Target, a bacterial SAM-dependent methyltransferase: MERRGHLLIQTLHPHVACGDAPYVDGWREGSWAGFDTAFSDPAPWYFRTLESWVKLLGDSGFRLDALLEPLHPVTGKPASLLLAAQLT

Starting design, a 94-residue minibinder: VNFFFTYKSPDFYLIFFPFFNLNNLDNLKYMLKTLKLLIKLVKRIRRKTGSSKALDFVIRILKRQAKSVKRRIRRAERRERRRRRRRRRRRRRR

The site combines an exposed target strand, H6 to L12, with a neighbouring surface formed by target L68, L82 and the loop around P70 to V74. Binder residues 12 to 16 pair with the strand, while a binder helix covers the surface beside it. All structures and changes in binding here come from computation, with nothing measured.

Each variant is built from the reference, the best design so far, and compared with it. Residues belong to the binder unless marked as the target's.

What does N2S+Y30E do to the starting design?

Prediction: The modelled interface deteriorates sharply. Helix residue Y30 lies against the target loop and hydrogen-bonds to the backbone of target P70, A79 and S80, whereas N2 only grazes target W32. The variant cannot be placed reliably, plausibly because a charged side chain replaces that ring.

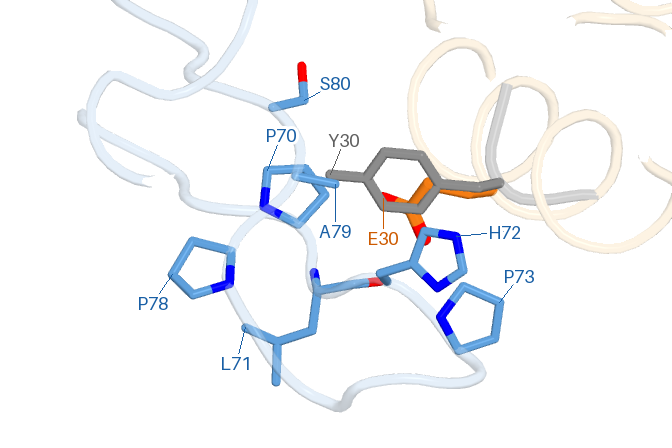
Y30E beside target P70 to P73, A79 and S80, with the old side chain gray, the new one orange and target residues blue. Throughout, dashed lines are the polar contacts of just the one model drawn; the discussion ignores those that don't recur across predictions.

How does F12T+F16H+F17N fare?

Prediction: It is expected to hurt. Along the paired strand, F12 rests against target H6 and L8, F16 against target Q10, and F17 against target Q10 and T11. The smaller, polar replacements keep little of this, the backbone pairing at 17 disappears, and the binder shifts.

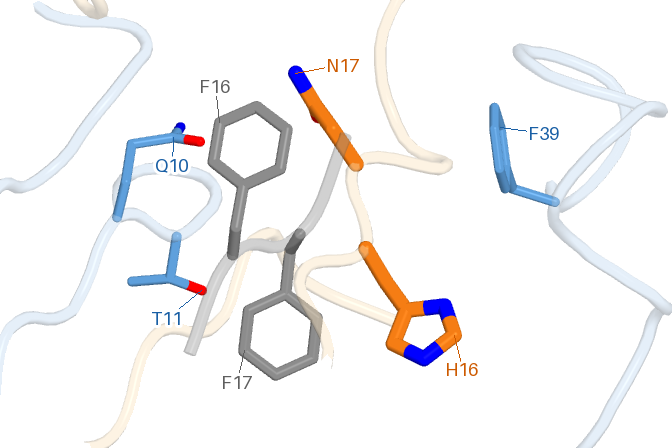
F17N and F16H near target Q10, T11 and F39.

What follows from P18A+F19E+D26Y?

Prediction: These edits are expected to hurt badly. Loop residue F19 covers target L12 and S80, but E19 hardly reaches that leucine. Positions 18 and 26 keep their contacts, so a charge beside a nonpolar patch is one possible cause.

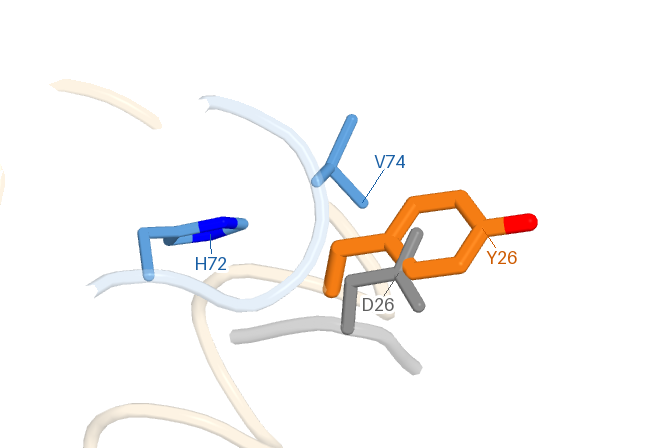
D26Y near target H72 and V74.

What about Y30F+L41P?

Prediction: The modelled interface deteriorates severely, leaving no dependable binding arrangement. Phenylalanine lacks the hydrogen-bonding hydroxyl of Y30. Proline tends to break helices, and here replaces a leucine nestled against target L8, L68 and L82. Either edit could be responsible.

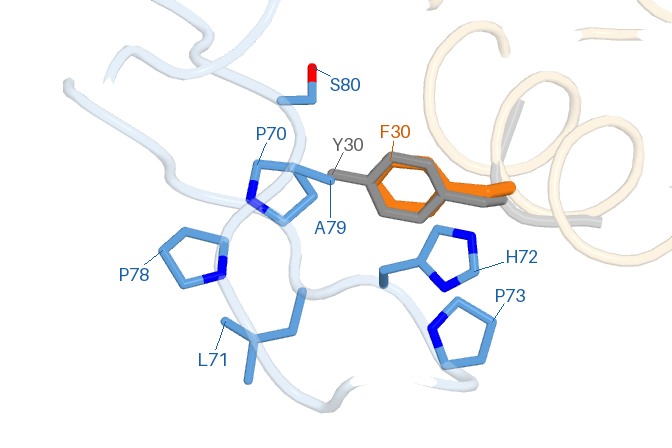
Y30F beside target P70 to P73, A79 and S80.

How does D11Q+Y30N+K48H compare?

Prediction: It is expected to hurt greatly, and its position on the target is uncertain. The edits remove the Y30 ring and the D11 charge that pairs with target R3; K48 only brushes target D65 beforehand. Asparagine may be too short to replace tyrosine, though the effects cannot be separated.

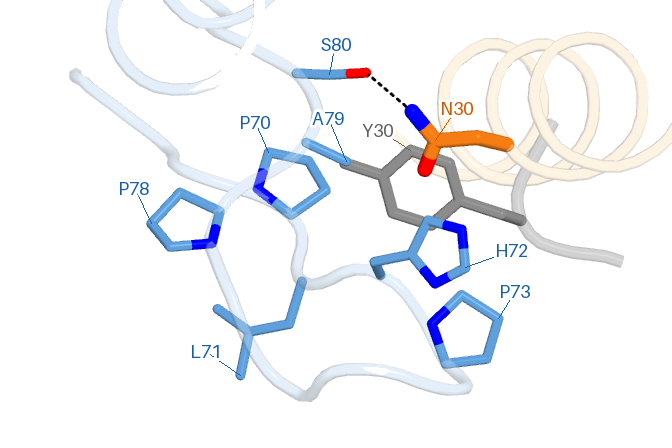
Y30N with target P70 to P73 and P78 to S80.

What happens with F12S+F19V?

Prediction: The modelled interface deteriorates markedly. S12 loses target L8 and scarcely meets target H6, while V19 gives up target L12. Both side chains are probably too small to cover what the phenylalanines do.

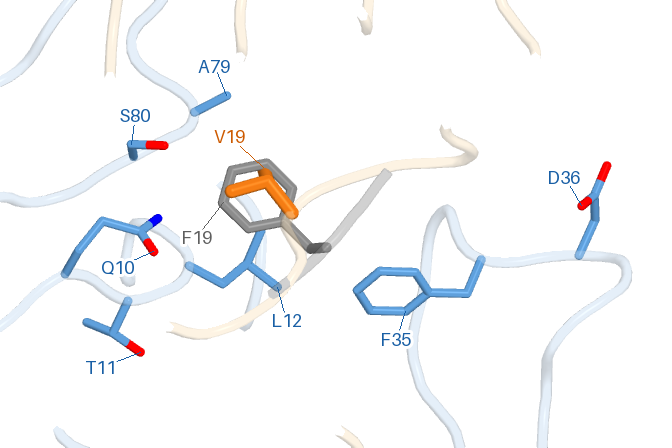
F19V among target Q10, L12, F35 and S80.

What does Y13V+D26A do?

Prediction: The pair is expected to help, and this variant becomes the reference. V13 keeps the backbone hydrogen bonds to target H6 and L8 and the contact with target L7; valine's preference for strands may suit this position. A26 draws back from target V74. Elsewhere, K48 gains a salt bridge to target D65 and I15 leaves target L7. Neither edit can be credited alone.

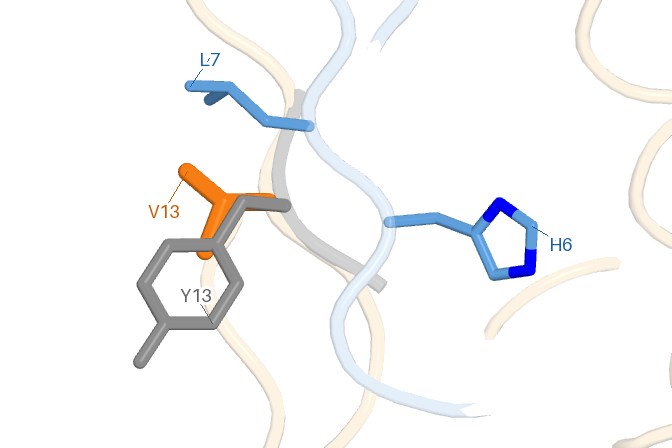
Y13V beside target H6 and L7.

How does D11L+K33W fare?

Prediction: The modelled interface deteriorates. W33 still meets target P70 but lacks the lysine's hydrogen bond to the backbone of target L71. Backbone pairing with target H6 passes from residues 11 and 13 to F12, suggesting that the strand slips out of register.

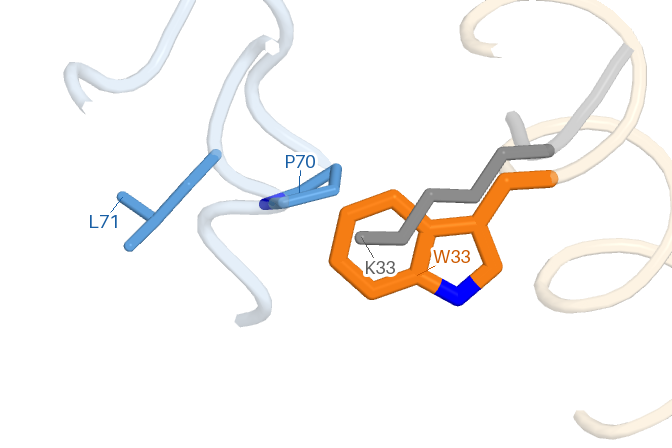
K33W beside target P70 and L71.

What comes of V13M+F17N+Y30K?

Prediction: These edits are expected to hurt severely, and no trustworthy placement emerges. In the reference, F17 lies across target I9 and T11 while Y30 engages the target loop. Removing both rings may loosen both parts of the interface at once.

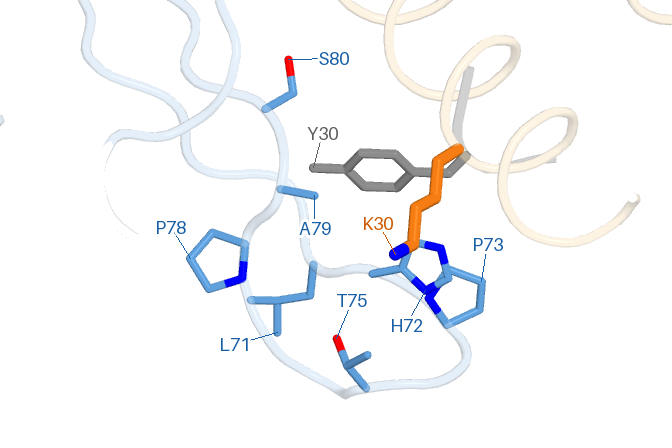
Y30K, with the variant laid onto the earlier design's pose, near target L71 to P73, A79 and S80.

What about L14Q+F16Y+F19V?

Prediction: The modelled interface deteriorates steeply. Position 14 trades its nonpolar contact with target L8 for backbone pairing with target I9, Y16 pairs with target Q10, and V19 loses touch with that glutamine. F12 also changes its contacts, again suggesting a displaced strand.

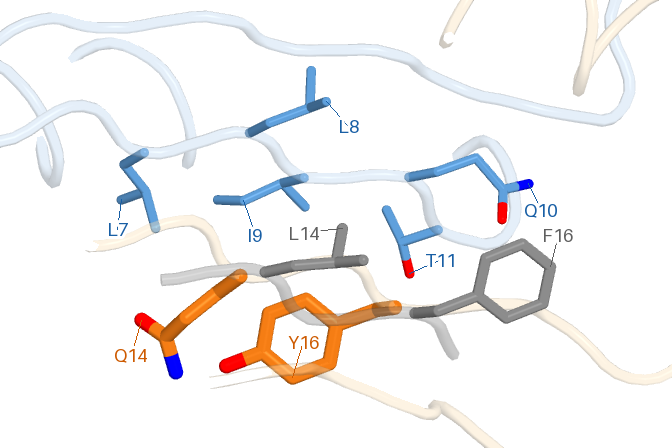
F16Y and L14Q along target L7 to T11.

How does V1N+Y30H+T34V compare?

Prediction: The modelled interface improves, and these edits join Y13V+D26A in the reference. H30 keeps a ring against target P70, H72, P73 and A79, and hydrogen-bonds to target S80 and the backbone of target L71. Being both aromatic and polar, histidine plausibly suits this loop, although its contribution is not isolated. Position 1 still makes no lasting contact, and position 34 only light ones. Elsewhere, I15 regains target L7, F17 reaches target W53 and F20 meets target F35.

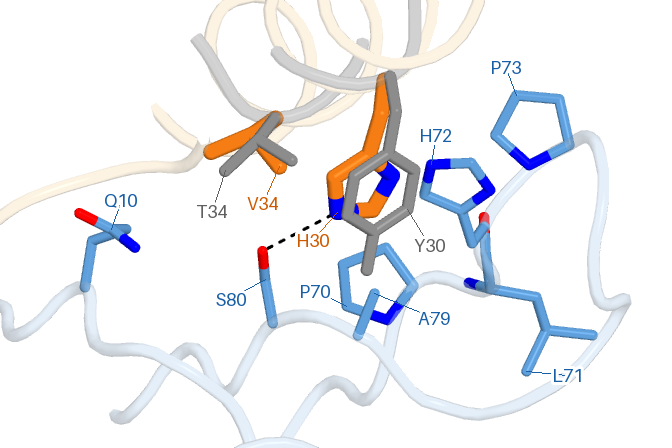
Y30H and T34V near target Q10, P70 to P73, A79 and S80.

What follows from F12Y+F17N+K33Q?

Prediction: The combination is expected to hurt. N17 preserves backbone pairing with target Q10 but loses the ring's contacts with target I9, T11 and W53. Y12 leaves target L8, and Q33 drops the hydrogen bond to target L71. Backbone pairing apparently cannot make up for these losses.

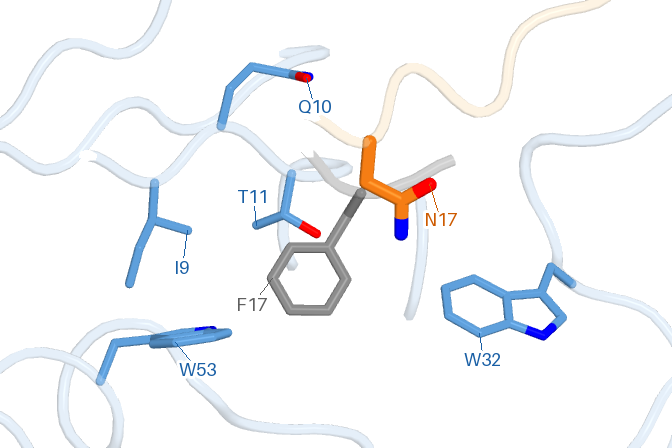
F17N among target I9 to T11, W32 and W53.

What does N2R+F20Y do?

Prediction: The modelled interface is essentially unchanged, so the reference stays. Y20 retains target L12, V16 and A79, exchanging contact with target F35 for a hydrogen bond to the backbone of target A79. K33 loses its bond to target L71, so gains and losses may cancel. Position 2 remains unengaged.

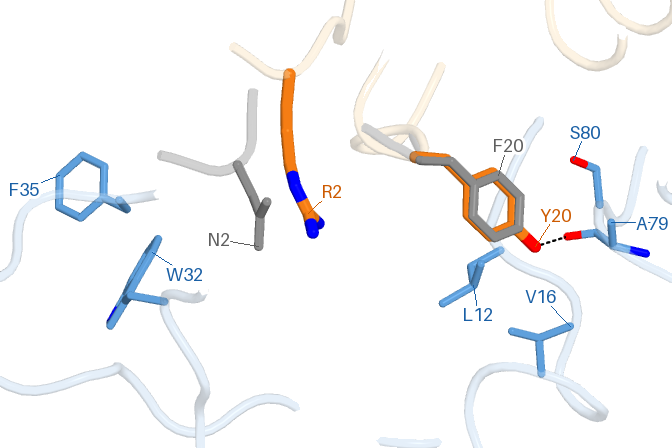
F20Y and N2R with target L12, V16, W32, F35 and A79.

What happens with I15W+H30I+K33S?

Prediction: The modelled interface deteriorates. I30 still touches the target loop but cannot form histidine's side-chain hydrogen bonds, and S33 no longer reaches target P70 or L71. W15 keeps its backbone pairing while moving from target L7 to target I9, which F17 vacates. Lost polar bonds and crowding along the strand may both contribute.

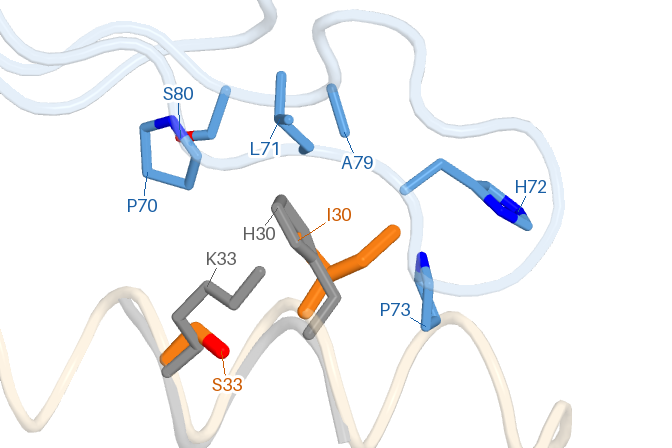
H30I and K33S beside target P70 to P73, A79 and S80.

How does F16Y+A26T fare?

Prediction: It is expected to hurt considerably. Y16 still lies against target Q10, and T26 makes fuller contact with target P73 and V74, so the edited residues' contacts do not explain the drop. The cause may be indirect: F17 loses target I9 and W53, and F20 loses target V16.

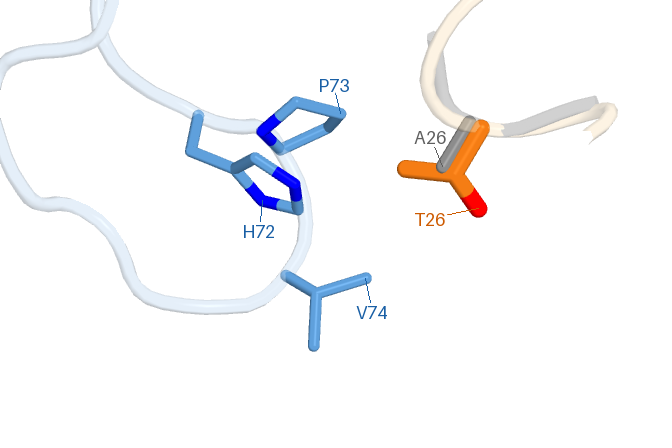
A26T beside target H72, P73 and V74.

What comes of I15L+N21L+L37M?

Prediction: The modelled interface deteriorates. L15 keeps its contacts and adds target I9, M37 meets the same target residues as leucine, and L21 loses only a faint contact with target F35. However, F17 again parts from target I9 and W53, and F20 from target L12, suggesting a disturbed binder loop.

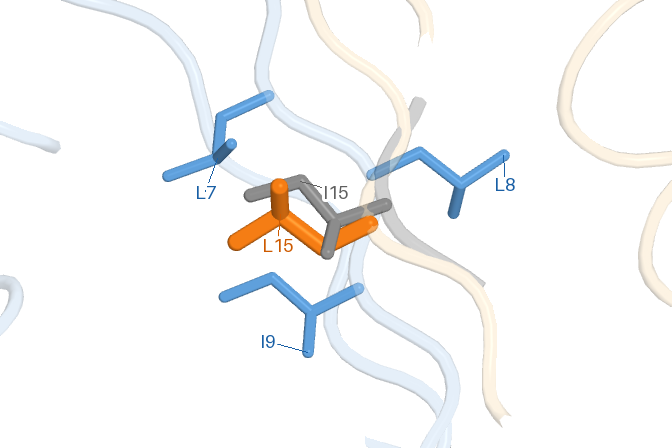
I15L beside target L7, L8 and I9.

The best design overall carries V1N+Y13V+D26A+Y30H+T34V. Its interface is modelled with confidence and is predicted to be far better than that of the starting design.

Final sequence: NNFFFTYKSPDFVLIFFPFFNLNNLANLKHMLKVLKLLIKLVKRIRRKTGSSKALDFVIRILKRQAKSVKRRIRRAERRERRRRRRRRRRRRRR

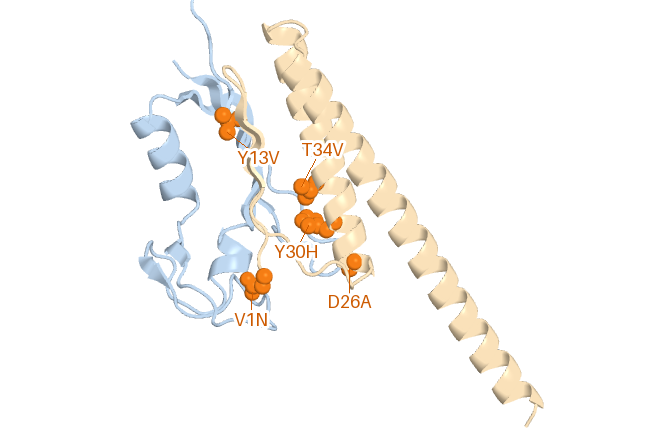
The whole final complex, with the target pale blue, the binder pale orange and side chains that differ from the start as orange spheres.

The predictions favor a binder strand held in register with target H6, L8 and Q10 through the backbone of residues 11, 13, 15 and 17. Compact V13 and I15 and nonpolar F12, L14 and F16 suit this strand. Beyond it, aromatic rings fit at 17, against target I9 and W53, and at 20, against target L12 and V16.

On the helix, they favor a hydrogen-bonding ring at 30, histidine or tyrosine, with lysine at 33 reaching the backbone of target L71 and a small alanine at 26. L37, L38 and L41 cover the nonpolar patch of target L8, L68 and L82, while D11 and K48 form salt bridges to target R3 and D65.

Because the edits come in groups, the cautions are inferences: avoid small or polar replacements for the phenylalanines at 12, 16, 17 and 19, non-aromatic residues at 30, proline within the helix, and changes that shift the strand or pull F17 from its nonpolar partners.